Scientist: A lone phenylalanine is the only aromatic residue in this helical site on SlyB from Capnocytophaga, amid many alanines and polar side chains.

The target sequence is: MKKVLLMGVLASFMLVSCGTAKSPEMKRLEKQQQALKLNTELNELQMRLTQEQTNNQSLQTEATQANEEATNRTDAFSDANSASASAKKANKAQKALRKASRANRNLAKSNRRIEKLQKDITKLQEKITKLNAEVEFSK

The starting design, a 79-residue minibinder, is: MSDRERQRAQERQAVKQLKVLEGKAADLIAFVARVIAAIAGDPDNADYAAALKSNLAGIEEDLEDIQEAIERVEELLRQ

The predicted pose of the binder on its target:
């Protein structure tokens, strides 16, 4: 009789715990799982930042080269002595200006992406630090 | 130098370079417009006049793109 009642009470207690509220240990495990997910996301953002920084170096080189070509093509107009020469020089200068405009626009977009990634990484690092401190405090 | 300070320096340099390009585009527009005017009505130069008018329209579009790029970078610098 007493052994049956004790087992019934223990079973009821376990069911109440599972059905009404999460245990302190379950809440701690959930925070640890969240910290793992955030660290995985942080690694992905850091990889994207490295990839974009590499792309940015290429875009800086492309923009520098395109800017120099555009300057050279626009500075050379004093030598045009005919309608034919003027049309040819104008066409080359216009193409160089278009290429330079596109290169600088692409570089600016890359700079914006880097700034956003750096900001998101900083925020995520702060969140992870706070979450890890909460887990340690709850031991 | 922090990454943010380096980024700002690059953005300021980009605006400076874009303003040089803006000036070059404006100078080219003025030059092409003068050549078009100088050869207007000359049937021997009709094909060149048409090519120069097409280039002028393209350069004007490129100038607008340069000006938009300047505005975008200047907005970033204000943040």
């Amino acid at each position: 009789m007493k052994k049956v009642l004790l087992m019934g009470v223990l079973a009821s207690f376990m069911l109440v715990s599972c059905g009404t509220a999460k245990s302190p240990e379950m809440k701690r495990l959930e925070k640890q799982q969240q910290a793992l997910k955030l660290n995985t996301e942080l690694n992905e953002l850091q990889m994207r930042l490295t990839q974009e920084q590499t792309n940015n170096q290429s875009l800086q080189t492309e923009a520098t080269q395109a800017n120099e070509e555009a300057t050279n093509r626009t500075d050379a107009f004093s030598d045009a002595n005919s309608a034919s020469a003027s049309a040819k020089k104008a066409n080359k200068a216009q193409k160089a200006l278009r290429k330079a405009s596109r290169a600088n626009r692409n570089l600016a977009k890359s700079n914006r992406r880097i700034e956003k990634l750096q900001k998101d990484i900083t925020k995520l690092q702060e969140k992870i630090t706070k979450l890890n401190a909460e887990v340690e405090f709850s031991k | 130098m922090s990454d943010r300070e380096r980024q700002r320096a690059q953005e300021r340099q980009a605006v400076k370079q874009l303003k040089v390009l803006e000036g070059k585009a404006a100078d080219l527009i003025a030059f092409v417009a003068r050549v078009i005017a100088a050869i207007a009505g000359d049937p021997d130069n009709a094909d060149y006049a048409a090519a120069l008018k097409s280039n002028l329209a393209g350069i004007e579009e490129d100038l607008e793109d340069i000006q938009e790029a300047i505005e975008r970078v200047e907005e970033l610098l204000r943040q």

How do they fit together?

Colleague: All structures and binding outcomes here are computed, not measured. That phenylalanine, target Phe77, meets Leu28 and Phe31 on the binder's first helix. The binder's second helix runs along the target past Ala83, Gln94 and Arg98. Each step is compared with the working design, the best variant so far.

Scientist: Would Asp65Tyr make this binder worse at binding the target, or better?

Colleague: Worse, by prediction. Asp65, on the binder's second helix, only grazes target Ser101. The tyrosine variant cannot be placed reliably, so contacts don't explain the loss, though a bulky ring may fit poorly here. Aspartate stays.

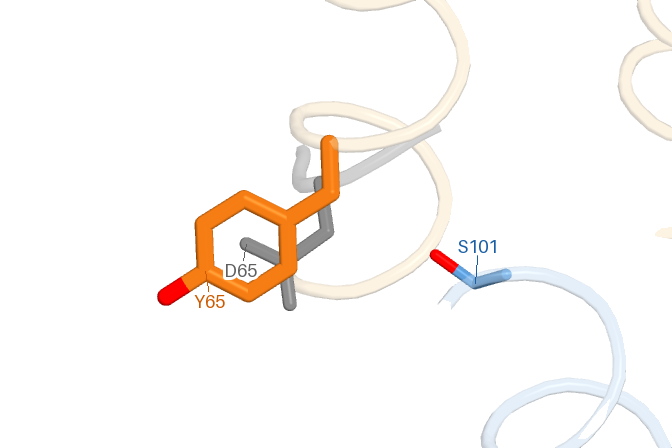
Asp65Tyr beside target Ser101, with the old side chain gray, the new one orange and the target's residues blue. These views use one predicted model apiece and draw its polar contacts as dashes; some don't hold up in repeat predictions, and the text doesn't count them.

Scientist: Does Lys24Glu bring stronger binding than the working design has?

Colleague: No, predicted binding weakens greatly. Lys24, on the first helix, rests against target Thr74 and forms a salt bridge with target Asp75. There is no dependable structure for the variant, but glutamate probably turns that attraction into repulsion between negative charges. Lysine stays.

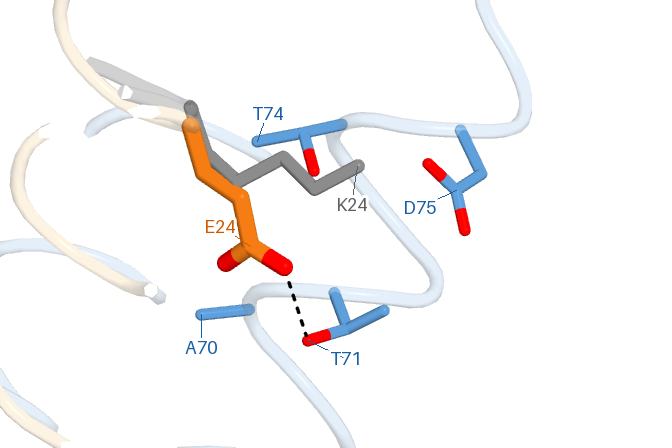
Lys24Glu with target Ala70, Thr71, Thr74 and Asp75.

Scientist: Good or bad for binding: Ala69Ile?

Colleague: Good, with a large predicted gain. Ala69, on the second helix, has no consistent contact with the target, whereas isoleucine lies against target Asn104 and Arg105. The larger, branched side chain probably fills a gap, since even polar residues offer carbon atoms to pack against. Elsewhere, binder Leu21 gains contact with target Ala70 and binder Lys24 settles against target Asp75, while binder Leu28 leaves target Ala93. This becomes the working design.

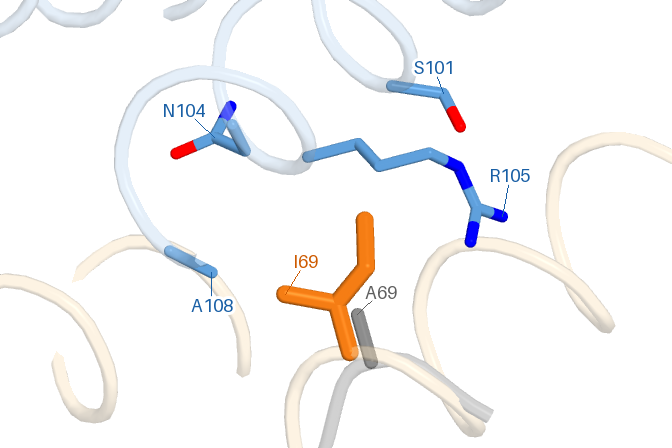
Ala69Ile with target Ser101, Asn104, Arg105 and Ala108.

Scientist: Does Phe31Tyr compromise recognition of the target?

Colleague: No, modelled recognition is unaffected. Either ring at this first-helix position sits against target Phe77, and the added hydroxyl brings no apparent benefit. The working design keeps phenylalanine.

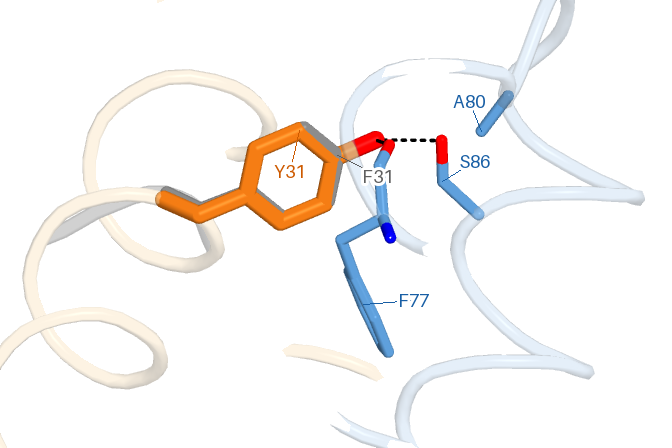
Phe31Tyr with target Phe77, Ala80 and Ser86.

Scientist: Is the Asp3Glu variant worse at binding than the working design?

Colleague: No, they're predicted to be comparable. Asp3, at the start of the first helix, brushes target Gln53 and Gln118. The longer glutamate reaches Gln53 with a hydrogen bond, but such a bond may be worth little where water can serve equally well. The edit isn't kept.

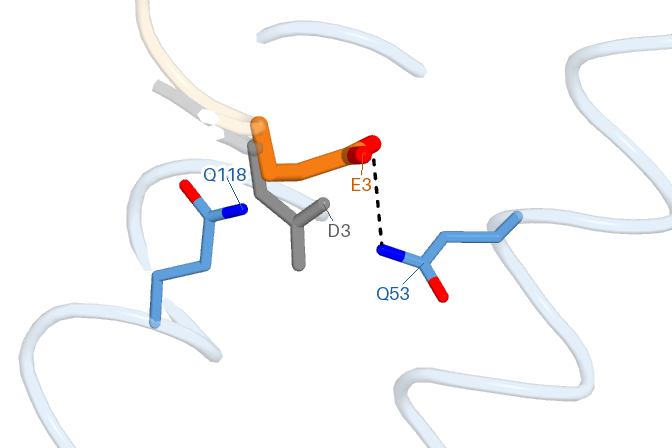
Asp3Glu with target Gln53 and Gln118.

Scientist: Hypothetically, would Ser54Asn make binding worse or better?

Colleague: Neither, in the predictions. Both serine and asparagine at this second-helix position only skim target Gln94, so there is little interaction to alter. Binder Arg72 also ceases to sit near the similarly charged target Arg112, without evident benefit. Serine stays.

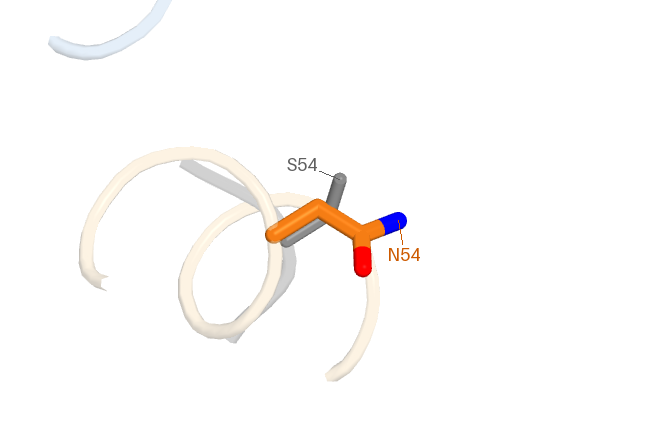
Ser54Asn, with no target residue near enough to be drawn.

Scientist: Do Arg8Tyr and Ile69Thr together strengthen binding?

Colleague: No, computed binding about matches the working design's. On the first helix, Arg8's salt bridge with target Glu115 gives way to a faint tyrosine contact. Thr69 only lightly meets target Asn104, Arg105 and Ala108, with less packing than isoleucine had. Binder Gln10 and Gln17 lose their hydrogen bonds to target Gln60 and Asn67, and binder Leu21 leaves target Ala70, though binder Leu28 regains target Ala93.

The contacts don't explain why those losses cost so little. Threonine branches like isoleucine and may preserve some of its advantage over alanine, but this step can't separate the edits. Neither is carried forward.

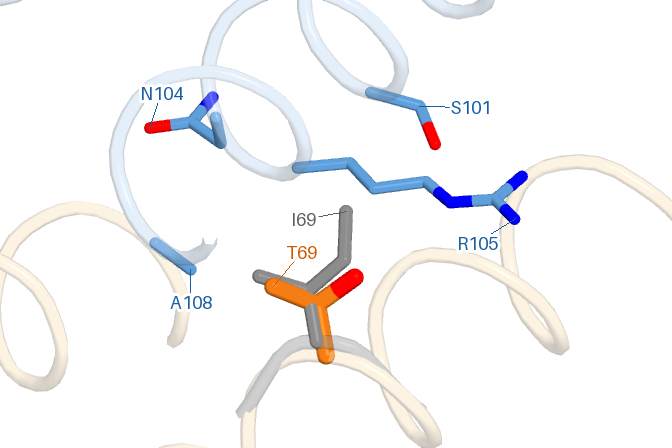
Ile69Thr with target Ser101, Asn104, Arg105 and Ala108.

Scientist: Is Gln13Arg with Ala14Gln good or bad for binding?

Colleague: Good, the prediction says. Neither original residue, both on the first helix, engages the target steadily. Arg13 now just reaches target Gln60. Gln14 hydrogen-bonds to the backbone and side chain of target Asn104 and to target Asn111, and lies against target Leu107. Its amide can both donate and accept hydrogen bonds, which suits these asparagines.

Nearby, binder Gln10 trades its hydrogen bond to target Gln60 for packing and bonds to target Asn111, which binder Leu76 now touches too. Gln14 looks like the main contributor, but that is an inference because the edits come together. Both enter the working design.

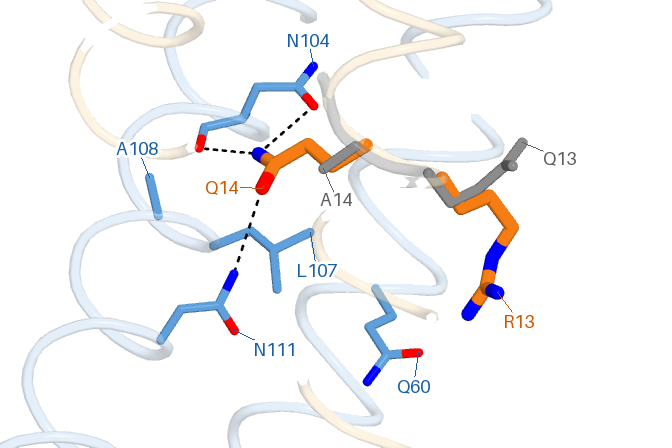
Ala14Gln and Gln13Arg with target Gln60, Asn104, Leu107, Ala108 and Asn111.

Scientist: Does Arg72Glu compromise recognition?

Colleague: No, recognition is expected to hold steady. Arg72, on the second helix, has no lasting target contact in the working design, and glutamate makes only glancing contact with target Arg112. The opposite charges may meet too loosely to matter. Arginine stays.

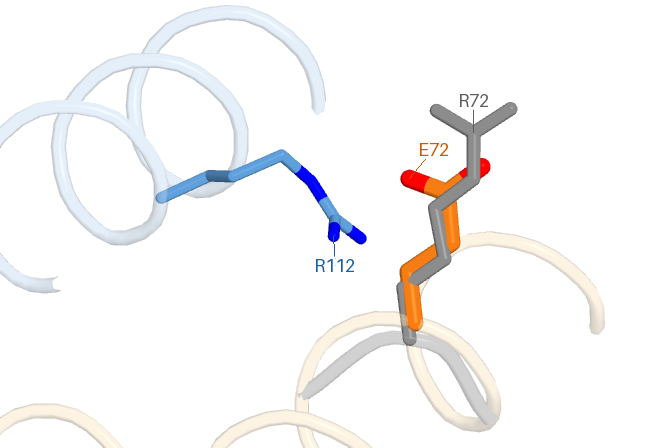
Arg72Glu with target Arg112.

Scientist: Does the Tyr48Glu variant bind less well than the working design?

Colleague: No, their computed binding is similar. Tyr48, on the second helix, covers target Ala83 and Ser84. Glutamate keeps those contacts and adds target Ala87, while binder Val35 loses target Ser86. This patch of small residues apparently doesn't require a ring. The edit is set aside.

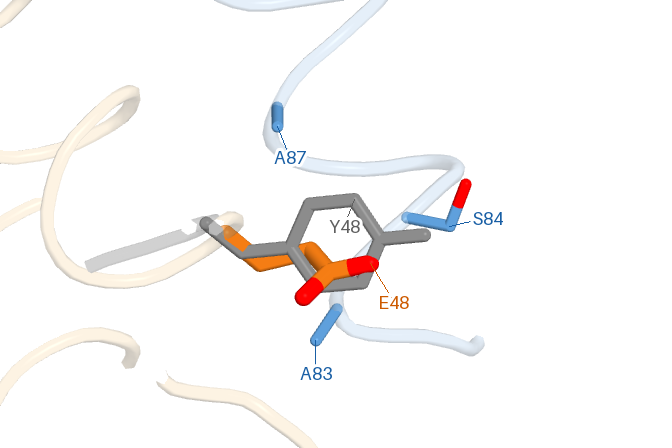
Tyr48Glu with target Ala83, Ser84 and Ala87.

Scientist: Would Val32Phe plus Asp65Ala make the binder worse or better?

Colleague: Neither, as modelled. Val32, on the first helix, scarcely reaches target Ala90, while phenylalanine spreads over target Ser86, Lys89 and Ala90. Binder Asp65 by now forms a salt bridge with target Arg105, which alanine gives up. Elsewhere, binder Glu61 gains a salt bridge with target Arg98, binder Leu21 and Tyr48 pick up target Thr71 and Ala87 respectively, and binder Val35 loses target Ser86.

Gains and losses may cancel. Tolerance of alanine here also hints that tyrosine's trouble at position 65 involves bulk more than lost charge. Neither edit is kept.

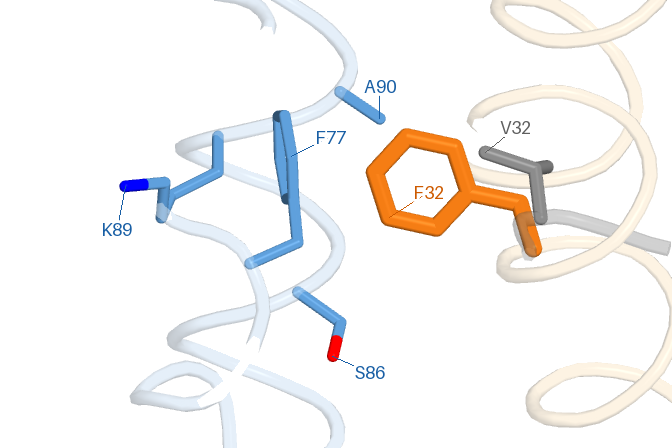
Val32Phe with target Phe77, Ser86, Lys89 and Ala90.

Scientist: Do Arg13Gln and Asn45Met bring about stronger binding?

Colleague: No, predicted binding stays level. Restoring glutamine at binder position 13 removes a marginal contact with target Gln60. In the binder's loop, Asn45 rests on target Ala83, which methionine only brushes, and binder Ile59 also loses target Leu97. Arg13 thus seems dispensable, which supports Gln14 as the source of the earlier gain. The working design is unchanged.

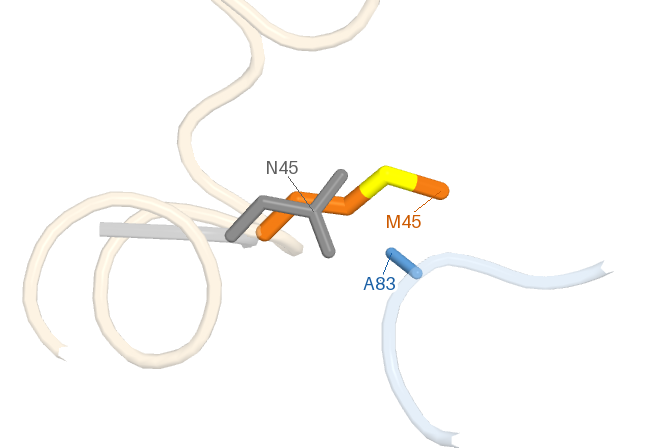
Asn45Met with target Ala83.

Scientist: Good or bad for binding: Phe31Tyr with Tyr48His?

Colleague: Neither good nor bad, by prediction. Binder Tyr31 keeps the ring contact with target Phe77 and this time hydrogen-bonds to target Ser86. His48 covers target Ala83 and Ser84 as tyrosine does. Binder Asn55 gains a hydrogen bond to the backbone of target Ala87, while binder Val35 loses target Ser86. The new bonds may merely repay the cost of displacing water. Neither edit goes forward.

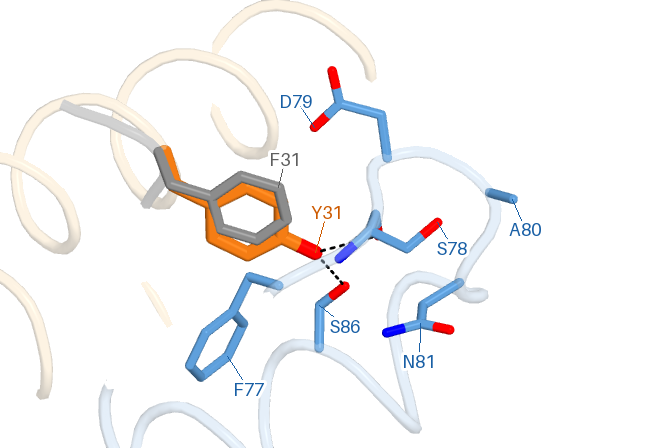
Phe31Tyr with target Phe77, Ser78, Asp79, Ala80, Asn81 and Ser86.

Scientist: Does Asp3Thr impair recognition of the target?

Colleague: No, computed recognition is much the same. Binder Asp3 skims target Gln53, and threonine skims both that residue and target Gln118. Binder Phe31 adds contact with target Ala80. As with glutamate, position 3 seems too peripheral to matter much, and aspartate stays.

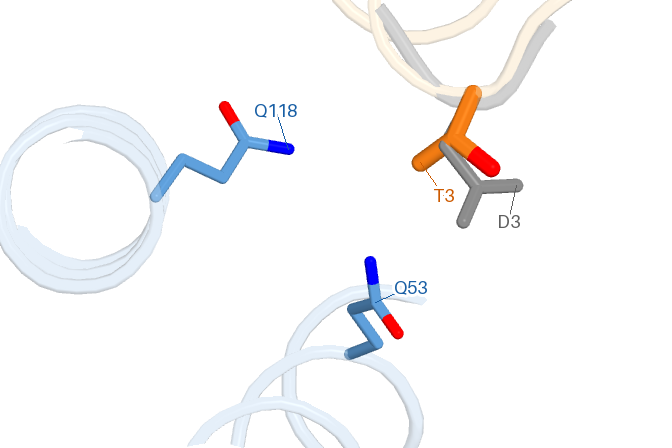
Asp3Thr with target Gln53 and Gln118.

Scientist: Is the Gln10Leu variant worse at binding than the working design?

Colleague: No, it's predicted to be better. Gln10, on the first helix, lies against target Gln60 and Leu107 and hydrogen-bonds to target Asn111. Leucine keeps only the Gln60 contact, so the local contacts don't explain the gain. Elsewhere, binder Glu11 and Lys24 gain packing against target Glu115 and Thr74 respectively, and binder Arg72 gains a backbone hydrogen bond with target Arg112. Leucine favors helices and sheds water more cheaply than glutamine, either of which might help. It joins the working design.

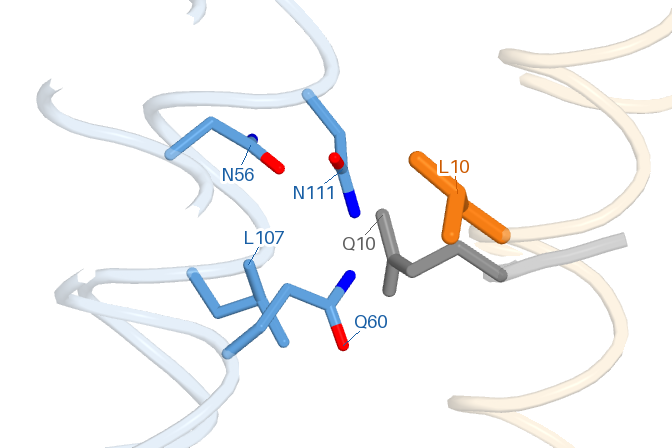
Gln10Leu with target Asn56, Gln60, Leu107 and Asn111.

Scientist: Hypothetically, would Asp3Thr with Leu18Gln make binding worse or better?

Colleague: Neither, according to the prediction. Binder position 3 stays marginal, adding a light touch on target Gln53 to that on Gln118. Leu18, on the first helix, rests against target Asn104, and glutamine keeps that packing while hydrogen-bonding to target Asn67 and Asn104. Binder Leu21 regains target Ala70, but binder Arg72 loses its bond to target Arg112, and binder Leu76 leaves target Glu115. Those losses, or the cost of burying an amide, may offset the new bonds. Neither edit is kept.

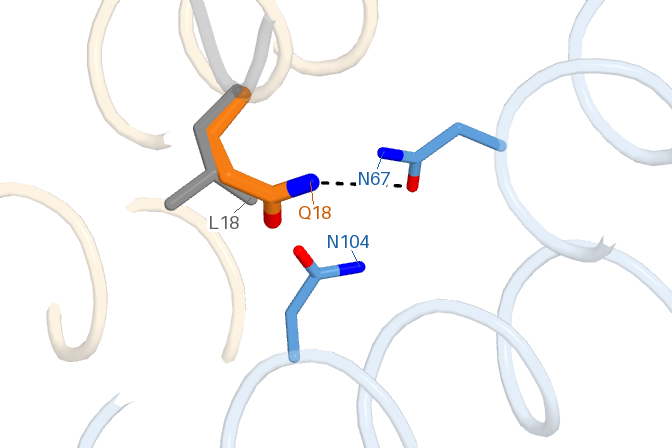
Leu18Gln with target Asn67 and Asn104.

Scientist: Do Arg8Leu and Leu21Phe give stronger binding than the working design?

Colleague: No, modelled binding weakens sharply. Leucine at binder position 8 loses the salt bridge and barely reaches target Glu115. Leu21, midway along the first helix, sits against target Leu97, whereas phenylalanine meets target Asn67 instead. On the second helix, Arg72, Val73 and Leu76 lose contacts with target Arg112, Ala108 and Asn111 respectively.

The ring may be too bulky and shift the binder. Losing the same salt bridge is tolerated in the step with Arg8Tyr, which casts suspicion on Phe21, but neither edit appears alone. Both are dropped.

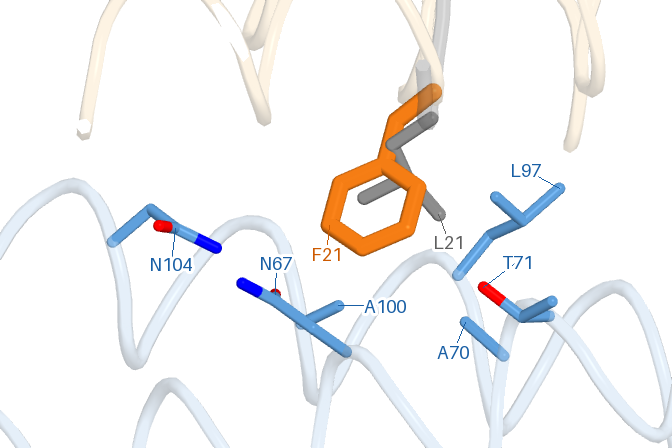
Leu21Phe with target Asn67, Ala70, Thr71, Leu97, Ala100 and Asn104.

Scientist: Which design ranks highest overall?

Colleague: The one carrying Gln10Leu, Gln13Arg, Ala14Gln and Ala69Ile. It is predicted to bind far better than the start, and its interface is modelled with confidence.

Its sequence is: MSDRERQRALERRQVKQLKVLEGKAADLIAFVARVIAAIAGDPDNADYAAALKSNLAGIEEDLEDIQEIIERVEELLRQ

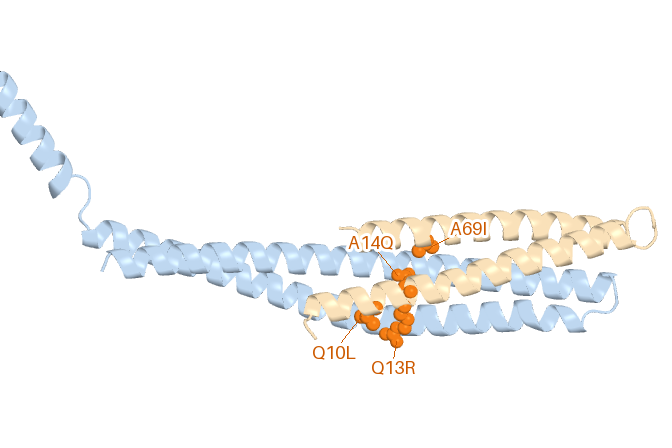
The whole final complex, with the target pale blue, the binder pale orange and the side chains that differ from the start as orange spheres.

Scientist: So what does this target want from a binder?

Colleague: The predictions favor a long nonpolar strip across both binder helices. Leu28, Phe31 and Val32 gather around target Phe77, while Leu21, Ala25 and Ile59 meet target Leu97. Binder position 69 favors a branched side chain against target Asn104 and Arg105: isoleucine ranks far above alanine, and threonine holds up in a paired edit. Position 10 does better with leucine than glutamine beside target Gln60.

Among polar contacts, they favor lysine at binder position 24, facing target Asp75, and probably glutamine at 14, bridging target Asn104 and Asn111. Binder positions 3, 48, 54 and 72 tolerate the replacements tried, and 31 accepts either phenylalanine or tyrosine. Extra hydrogen bonds alone don't reliably improve predicted binding.

The predictions argue against a negative charge at binder position 24, a bulky ring at 65, and phenylalanine at 21 combined with leucine at 8.